# Reading the interface of a minibinder against a TetR family regulator

The starting design is a 63-residue helical minibinder that lays its third and fourth helices against a bacterial regulatory protein of the TetR family, from Actinomycetes. Every structure and effect on binding described here is a computed, presumably reasonable guess, and none has been measured.

Target sequence: MNEHAEGSSTRRKLLDAARSEFAENGIAGGRVNRIAERAGVNKERIYGYFGSKEKLFDAVIMEALTELGQAHPLTQETDLDEYIGAVFDFHRARPDLLRLLMWESLHYRKEDLPSDEARSQVYLDKVQSLAQLIGREADARTAISLFSLIGIAAWPSTVPQLLTMVTGGTEPAVDEATLRASIIELGKRAIGA

Starting binder sequence: MTDEEFLRSQRFVDFLKRRYEQVDDEDEKEFILMQLAYARGEDTGLLEEDMINYYKLNPNSKR

The predicted pose of the binder on its target:
């Protein structure tokens, strides 16, 4: 039998439980005891696998980013309209990654953000892919374009109450299809495509 | 040195005391106190693997 499969299963249970706990309560409000209870393991396993609550939170974000990237890869052959739409759809269906990113932003001051080479590489790879897709250098301008593109696609799901208020007086009323099409168009403009 | 000998050593105890002052999380502070109890010879039920990994995953600062 593969002993790594058991350890991998326990680690996955902890990540799943932590994702729910942190999305609801943030890093400071998240409780290791509650995570362990949900995962059906002793709480010391969290410290043995991850080292701290903050490191567990970092692992949760990394897993959520990996999930999005695997479901909707950005490559040099990607149809940009389809990519923006897919990222929009992903966040509309599951806003928990956005909630985790907001909690991270509220928890850490800019200078205190944890260093994470694996996470940084995910973003660097996406910048490289976008650069190839649009025929530009993988430089600061392309990195800012990617950041802005993702921001536009995510914004309706990040602050849905604001979306409701801004669009609530329009004629005709804004439906989901119109919103999606508008987001795709705005995202393309953000990168000059 | 065996893992059990290390987990009862002054080096591990010093790590735990420094860590205790660094963390704000009450759940982690409780775990640190249990490890200190283990180092004193108390029966805590803690797994040596978790304590060793905790040490490895939280390297000391240079200080």
């Amino acid at each position: 039998m593969n002993e790594h499969a058991e350890g991998s299963s326990t680690r996955r249970k902890l990540l799943d439980a932590a994702r729910s706990e942190f999305a609801e309560n943030g890093i400071a409000g998240g409780r290791v005891n509650r995570i362990a209870e949900r995962a059906g393991v002793n709480k010391e396993r969290i410290y043995g696998y991850f080292g701290s609550k903050e490191k567990l939170f970092d692992a949760v974000i990394m897993e959520a980013l990996t999930e999005l990237g695997q479901a909707h890869p950005l490559t040099q052959e990607t149809d940009l309209d389809e990519y923006i739409g897919a990222v929009f759809d992903f966040h509309r269906a599951r806003p928990d990654l956005l909630r985790l990113l907001m909690w991270e932003s509220l928890h850490y001051r800019k200078e205190d953000l944890p260093s994470d080479e694996a996470r940084s590489q995910v973003y660097l790879d996406k910048v490289q892919s976008l650069a190839q897709l649009i025929g530009r250098e993988a430089d600061a301008r392309t990195a800012i374009s990617l950041f802005s593109l993702i921001g536009i696609a995510a914004w309706p799901s990040t602050v849905p109450q604001l979306l409701t208020m801004v669009t609530g007086g329009t004629e005709p009323a804004v439906d989901e299809a119109t919103l999606r099409a508008s987001i795709i168009e705005l995202g393309k403009r953000a990168i000059g495509a | 040195m065996t893992d059990e000998e290390f987990l009862r050593s002054q080096r591990f105890v010093d790590f735990l005391k420094r860590r205790y002052e660094q963390v704000d999380d009450e759940d982690e502070k409780e775990f640190i106190l249990m490890q200190l109890a283990y180092a004193r010879g108390e029966d805590t039920g803690l797994l040596e693997e978790d304590m060793i990994n905790y040490y490895k995953l939280n390297p000391n600062s240079k200080r």

On binder helix 3, Asp27 and Glu30 pair with target Arg31 and Lys43, while Glu28 and Phe31 lean against target Tyr47. Binder helix 4, from Asp50 to Asn58, follows the target surface from Arg45 across Gly48 and Gly51 to Lys55. This design is the first running best, and each variant is built on the running best and compared with it.

## Along helix 4

By the model's reckoning, the variant with p.Asp50His and p.Asn58Tyr is a far weaker binder than the running best. Binder Asp50 originally forms a salt bridge with target Arg45, and binder Asn58 hydrogen-bonds to target Lys55 and the Gly51 backbone. With larger rings at both positions, the binder cannot be placed reliably. Lost charge pairing and crowding are both plausible, but neither mutation can be singled out.

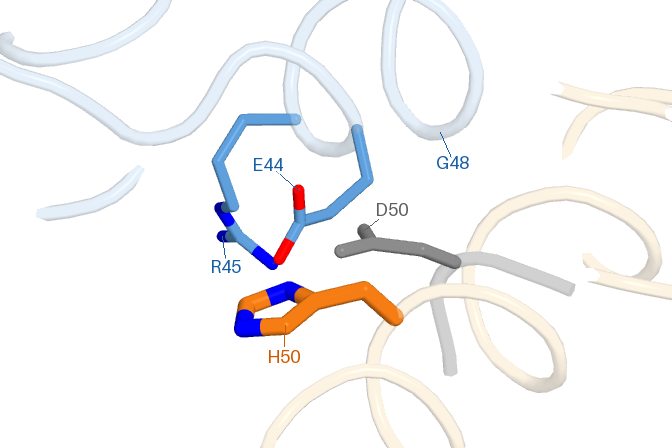
The p.Asp50His variant laid onto the earlier pose, with the old side chain gray, the new one orange, and target Glu44, Arg45 and Gly48 blue. Each close-up shows one of several predicted models, with close polar atoms joined by dashes; the discussion ignores those that don't recur across predictions.

The predicted outcome of p.Leu57Lys is a large loss of binding. Binder Leu57 rests against target Phe50 and Gly51, whereas the lysine variant has no dependable docked position. The likely problem is putting a charge, which is costly to strip of water, on a nonpolar patch.

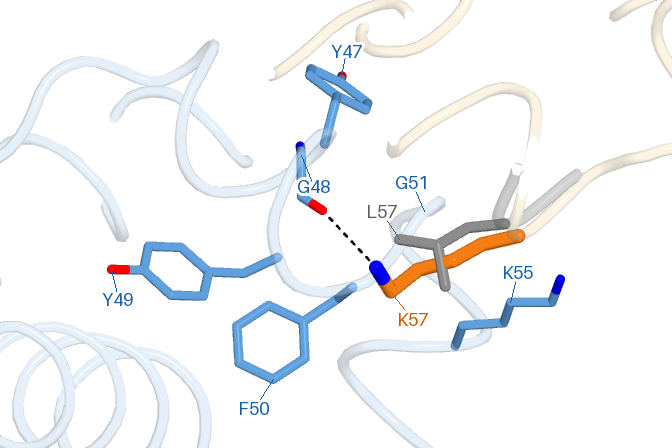
p.Leu57Lys beside target Phe50, Gly51 and Lys55.

## Helix 3 and its flanking loops

With p.Glu28Asp and p.Leu46Tyr together, predicted affinity falls sharply. Binder Glu28 lies against target Tyr47 and shares a backbone hydrogen bond with it, while binder Leu46 touches target Glu44. The variant yields no trustworthy complex. Aspartate keeps the charge, so its shorter reach, the bulk of the tyrosine, or both may be responsible.

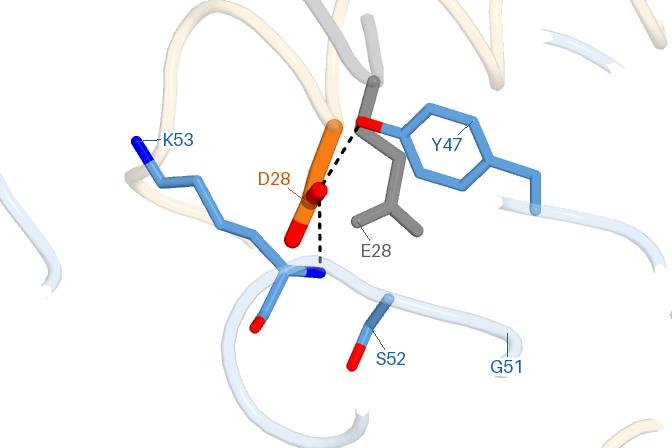
p.Glu28Asp near target Tyr47, Gly51, Ser52 and Lys53.

The model rates the variant carrying p.Asp25Ala and p.Gly45Asn a weaker binder than the running best. Binder Asp25 forms a salt bridge with target Lys53 that alanine cannot make, and binder position 45 has no lasting contact either way. Nearby, binder Asp27 leaves target Arg31 and Val32 for Lys43. The contacts point toward position 25, although the pair does not isolate it.

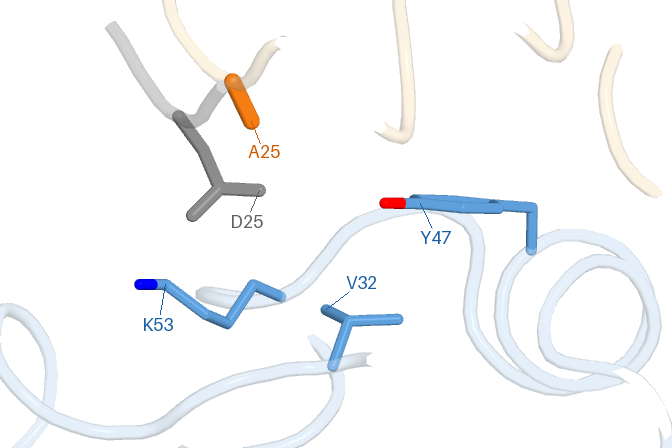
p.Asp25Ala with target Val32, Tyr47 and Lys53.

The computed result of p.Phe31Lys is a large loss of binding. Binder Phe31 sits against target Glu44 and Tyr47, and with lysine there the model finds no convincing arrangement. Although a positive charge near a glutamate looks attractive, the broad nonpolar face of the ring appears to matter more here.

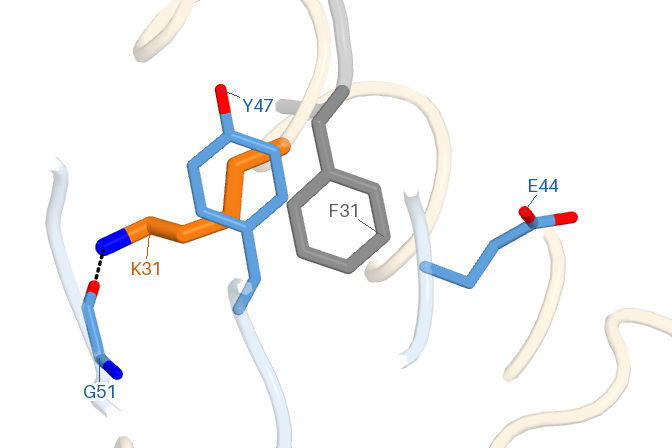
p.Phe31Lys facing target Glu44, Tyr47 and Gly51.

For p.Asp27Trp combined with p.Glu28Ile, expected affinity drops steeply. Binder Asp27 pairs with target Arg31 and hydrogen-bonds to Asn33 and the Val32 backbone, next to where binder Glu28 meets target Tyr47. The variant has no reliable placement. Two hydrophobic replacements probably suit this polar, positively charged edge poorly, though their separate shares are unknown.

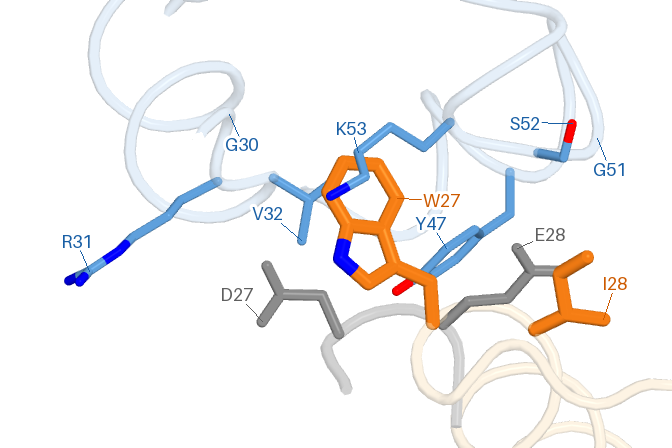
p.Asp27Trp and p.Glu28Ile near target Arg31, Val32, Tyr47 and Lys53.

## Helix 4 over the target's glycines

As modelled, the p.Asn53Ser and p.Tyr54Leu variant binds far more weakly than the running best. Binder Asn53 hydrogen-bonds to the backbone of target Gly48, and binder Tyr54 covers target Tyr47 and Gly51. After the mutations, the docking is uncertain. Glycines have no side chain to meet a partner halfway, so the smaller replacements may fail to reach this surface.

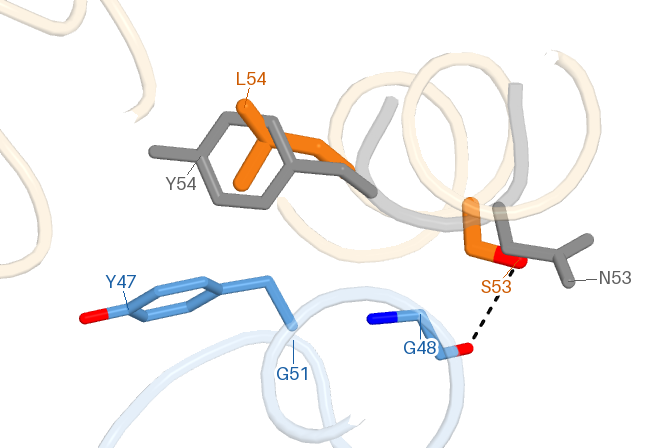
p.Asn53Ser and p.Tyr54Leu over target Tyr47, Gly48 and Gly51.

The predicted outcome of p.Asp50Asn is a large loss of binding. Binder Asp50 contacts target Arg45 and Gly48. With asparagine, the salt bridge to the arginine disappears and the binder sits differently, its new residue touching target Phe50 and Gly51 and hydrogen-bonding to the Gly48 backbone. Since the two side chains are nearly the same size, the negative charge probably helps hold helix 4 in register.

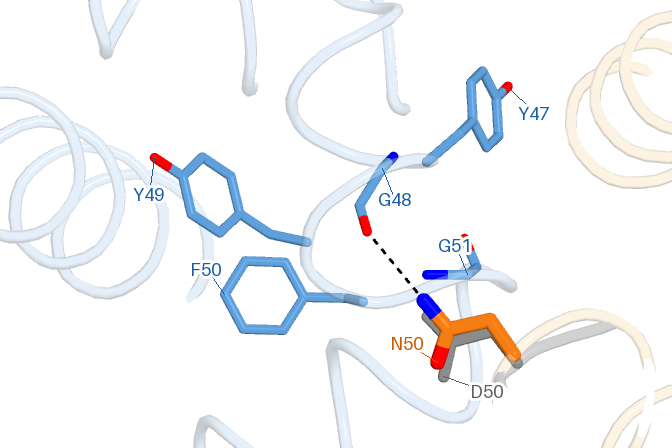
p.Asp50Asn, with the old binder laid onto the new pose, near target Gly48, Phe50 and Gly51.

The p.Tyr54Met variant's computed affinity decreases greatly. Methionine still touches target Tyr47 but gives up the tyrosine's contact with Gly51, and binder Asn58 loses its hydrogen bond to target Lys55. A flat ring seems able to span this shallow surface in a way a narrow, flexible chain cannot.

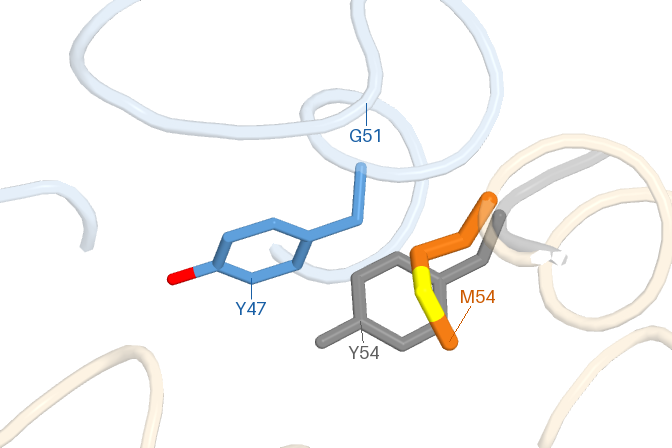
p.Tyr54Met against target Tyr47 and Gly51.

## The charged side of helix 3

By the model's reckoning, the variant with p.Asp3Lys and p.Met34Lys is a stronger binder than the running best. Binder Met34 has no persistent target contact, but Lys34 forms a salt bridge with target Glu44. Binder position 3, in helix 1, stays out of the interface. The new bridge is the likelier explanation, though neither mutation is tested alone, and the gain comes despite binder Glu28 now lying near the like charge of target Glu54. Both mutations are carried forward in the new running best.

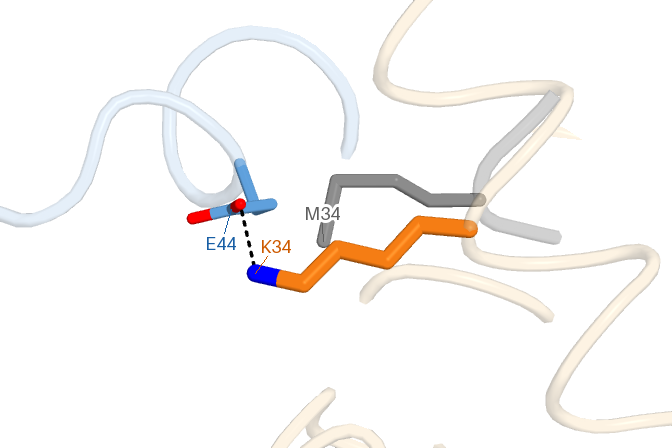
p.Met34Lys with target Glu44.

The expected outcome of p.Asp27Ser is no real change in binding. In the running best, binder Asp27 forms salt bridges with target Arg31 and Lys43. Serine gives these up, along with the hydrogen bond to the target's Val32 backbone, but stays against Val32 and hydrogen-bonds to target Lys43 and Tyr47. Binder Asp25 also gains a hydrogen bond to that tyrosine. One polar network apparently substitutes for another, and the running best keeps its aspartate.

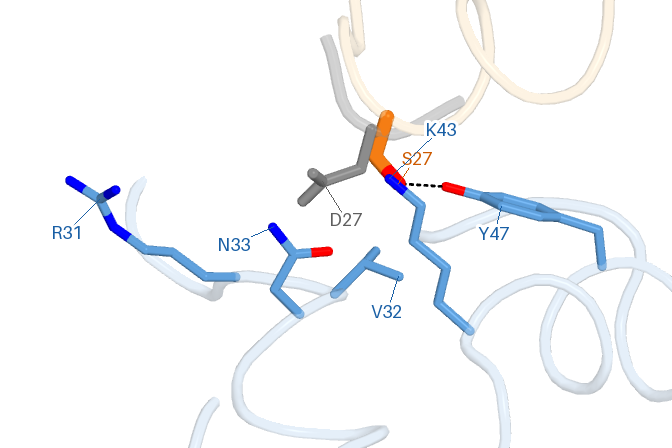
p.Asp27Ser among target Arg31, Val32, Asn33, Lys43 and Tyr47.

## Around target Tyr47 and Phe50

With p.Leu57Tyr, predicted affinity decreases. The tyrosine keeps the leucine's contacts with target Phe50, Gly51 and Lys55 and adds one with Tyr49, so the contacts do not explain the loss. Taken with the lysine variant, it suggests that this position prefers a compact nonpolar side chain.

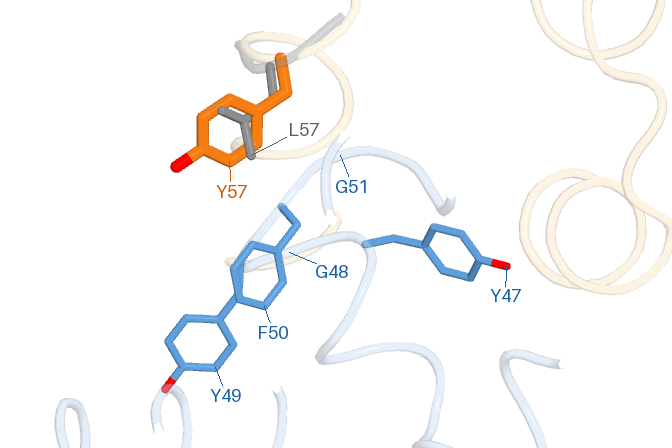
p.Leu57Tyr beside target Tyr49, Phe50 and Gly51.

The model judges the p.Glu28Met and p.Asn58Thr variant a much weaker binder than the running best. Binder Met28 retains the contacts with target Tyr47 and also touches Ser52, but binder Thr58 loses the asparagine's hydrogen bonds to target Gly51 and Lys55. Binder Asp25 trades its bridge to target Lys53 for a hydrogen bond to Tyr47, and binder Asp27 loses its bonds to target Arg31 and the Val32 backbone. Both ends of the interface change, so either mutation could contribute.

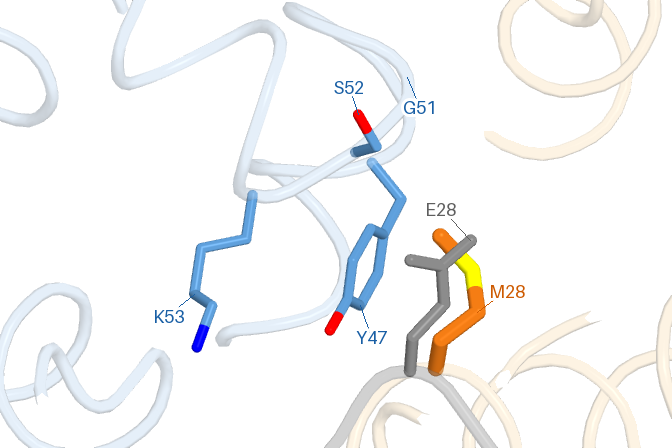
p.Glu28Met with target Tyr47, Gly51, Ser52 and Lys53.

The modelled outcome of p.Glu28Ile alone is a large loss of binding. Isoleucine removes the like-charge pairing with target Glu54 and still touches target Tyr47, but the backbone hydrogen bond is gone. Binder Asp25 and Asp27 again lose their bridges to target Lys53 and Arg31, and the bond to the target's Val32 backbone goes too. A branched hydrophobic residue may unsettle how the start of helix 3 sits.

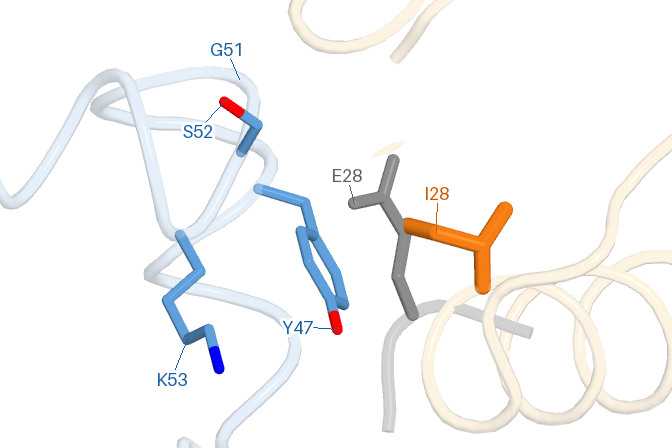
p.Glu28Ile near target Tyr47, Gly51, Ser52 and Lys53.

## The loop after helix 4

The p.Pro59Ile variant's predicted affinity increases. Neither proline nor isoleucine keeps in contact with the target, and the changes lie elsewhere. Binder Asp25 swaps its bridge to target Lys53 for a hydrogen bond to Tyr47, while binder Asp27 and Asn58 settle against target Lys43 and Gly51, respectively. Binder Glu28 is no longer close to target Glu54, and binder Asn53 loses its hydrogen bond to target Gly48.

These shifts offer no clear cause, though removing proline's backbone constraint may let the end of helix 4 sit more comfortably. The mutation is carried forward into the running best.

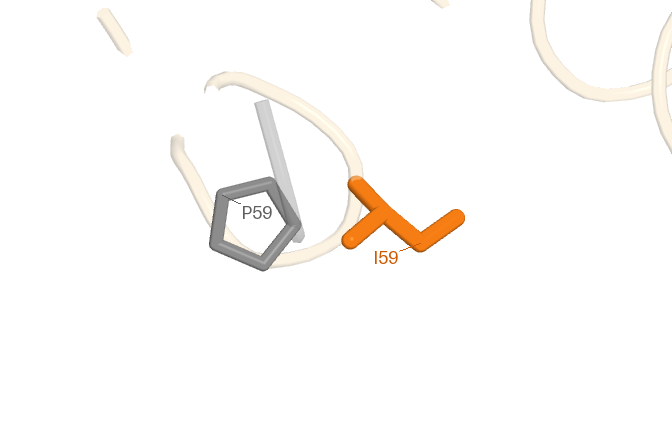
p.Pro59Ile, with no target residue close enough to be drawn.

## Where both helices meet target Tyr47

By the model's estimate, the p.Asp27His and p.Tyr54Asp variant binds far more weakly than the running best. It removes both the acid that pairs with target Arg31 and Lys43 and the ring that covers target Tyr47 and Gly51, and no credible complex emerges. Losing the ring could be enough, given the methionine result, but the histidine may add to the cost.

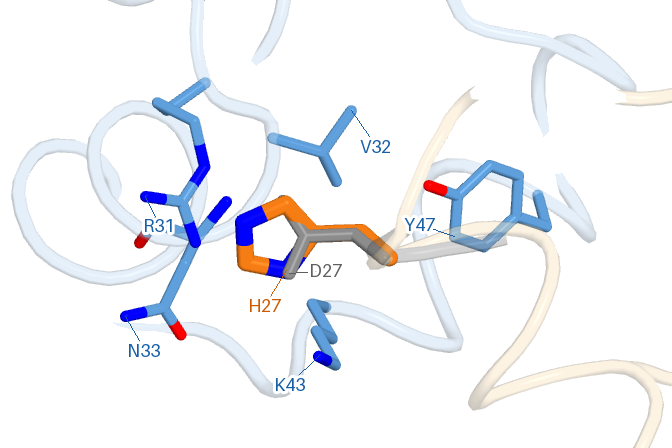
The p.Asp27His variant laid onto the earlier pose, near target Arg31, Val32, Asn33, Lys43 and Tyr47.

The predicted outcome of p.Glu28Arg with p.Phe31Tyr is a large loss of binding. Both original binder residues lie against target Tyr47, and the variant cannot be docked with any certainty. Arginine reverses a charge near target Lys53, while tyrosine adds a hydroxyl that may lack room or a partner. Their effects cannot be separated here.

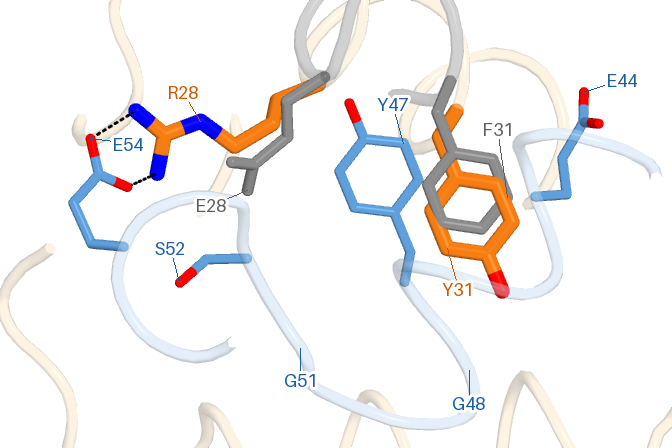
p.Glu28Arg and p.Phe31Tyr around target Glu44, Tyr47, Gly51 and Glu54.

## The whole interface

The best design overall carries p.Asp3Lys, p.Met34Lys and p.Pro59Ile. It is predicted to bind far better than the start, with a confidently modelled interface.

Final binder sequence: MTKEEFLRSQRFVDFLKRRYEQVDDEDEKEFILKQLAYARGEDTGLLEEDMINYYKLNINSKR

Its tail makes contacts absent from the starting design. Binder Ser61 hydrogen-bonds to target Lys55, and binder Arg63 forms a salt bridge with target Asp58 while also engaging Ser52, Glu54, Lys55 and Tyr108.

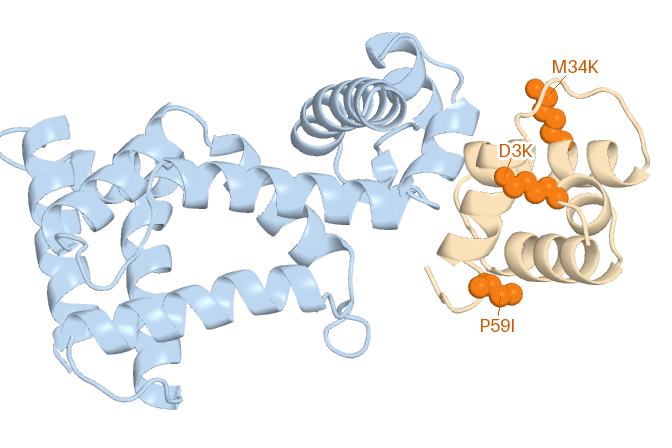
The final complex, with the target pale blue, the binder pale orange and the side chains that differ from the start as orange spheres.

The predictions favor a binder that covers the target's Tyr47, Phe50 and Gly51 surface with aromatic rings at binder positions 31 and 54 and a leucine at 57. Around that center, they favor binder Glu28 against target Tyr47, an aspartate at binder position 50 for target Arg45, and probably a lysine at binder position 34 for target Glu44. Binder position 27 accepts a small polar residue, either aspartate or serine, and isoleucine is preferred to proline at 59. Binder Asp25, Leu46, Asn53 and Asn58 are sensible to keep, although the evidence comes only from paired mutations.

The changes to avoid in the binder, on these predictions, are lysine at 31 or 57, tyrosine at 57, isoleucine at 28, neutralizing position 50 and giving up the ring at 54.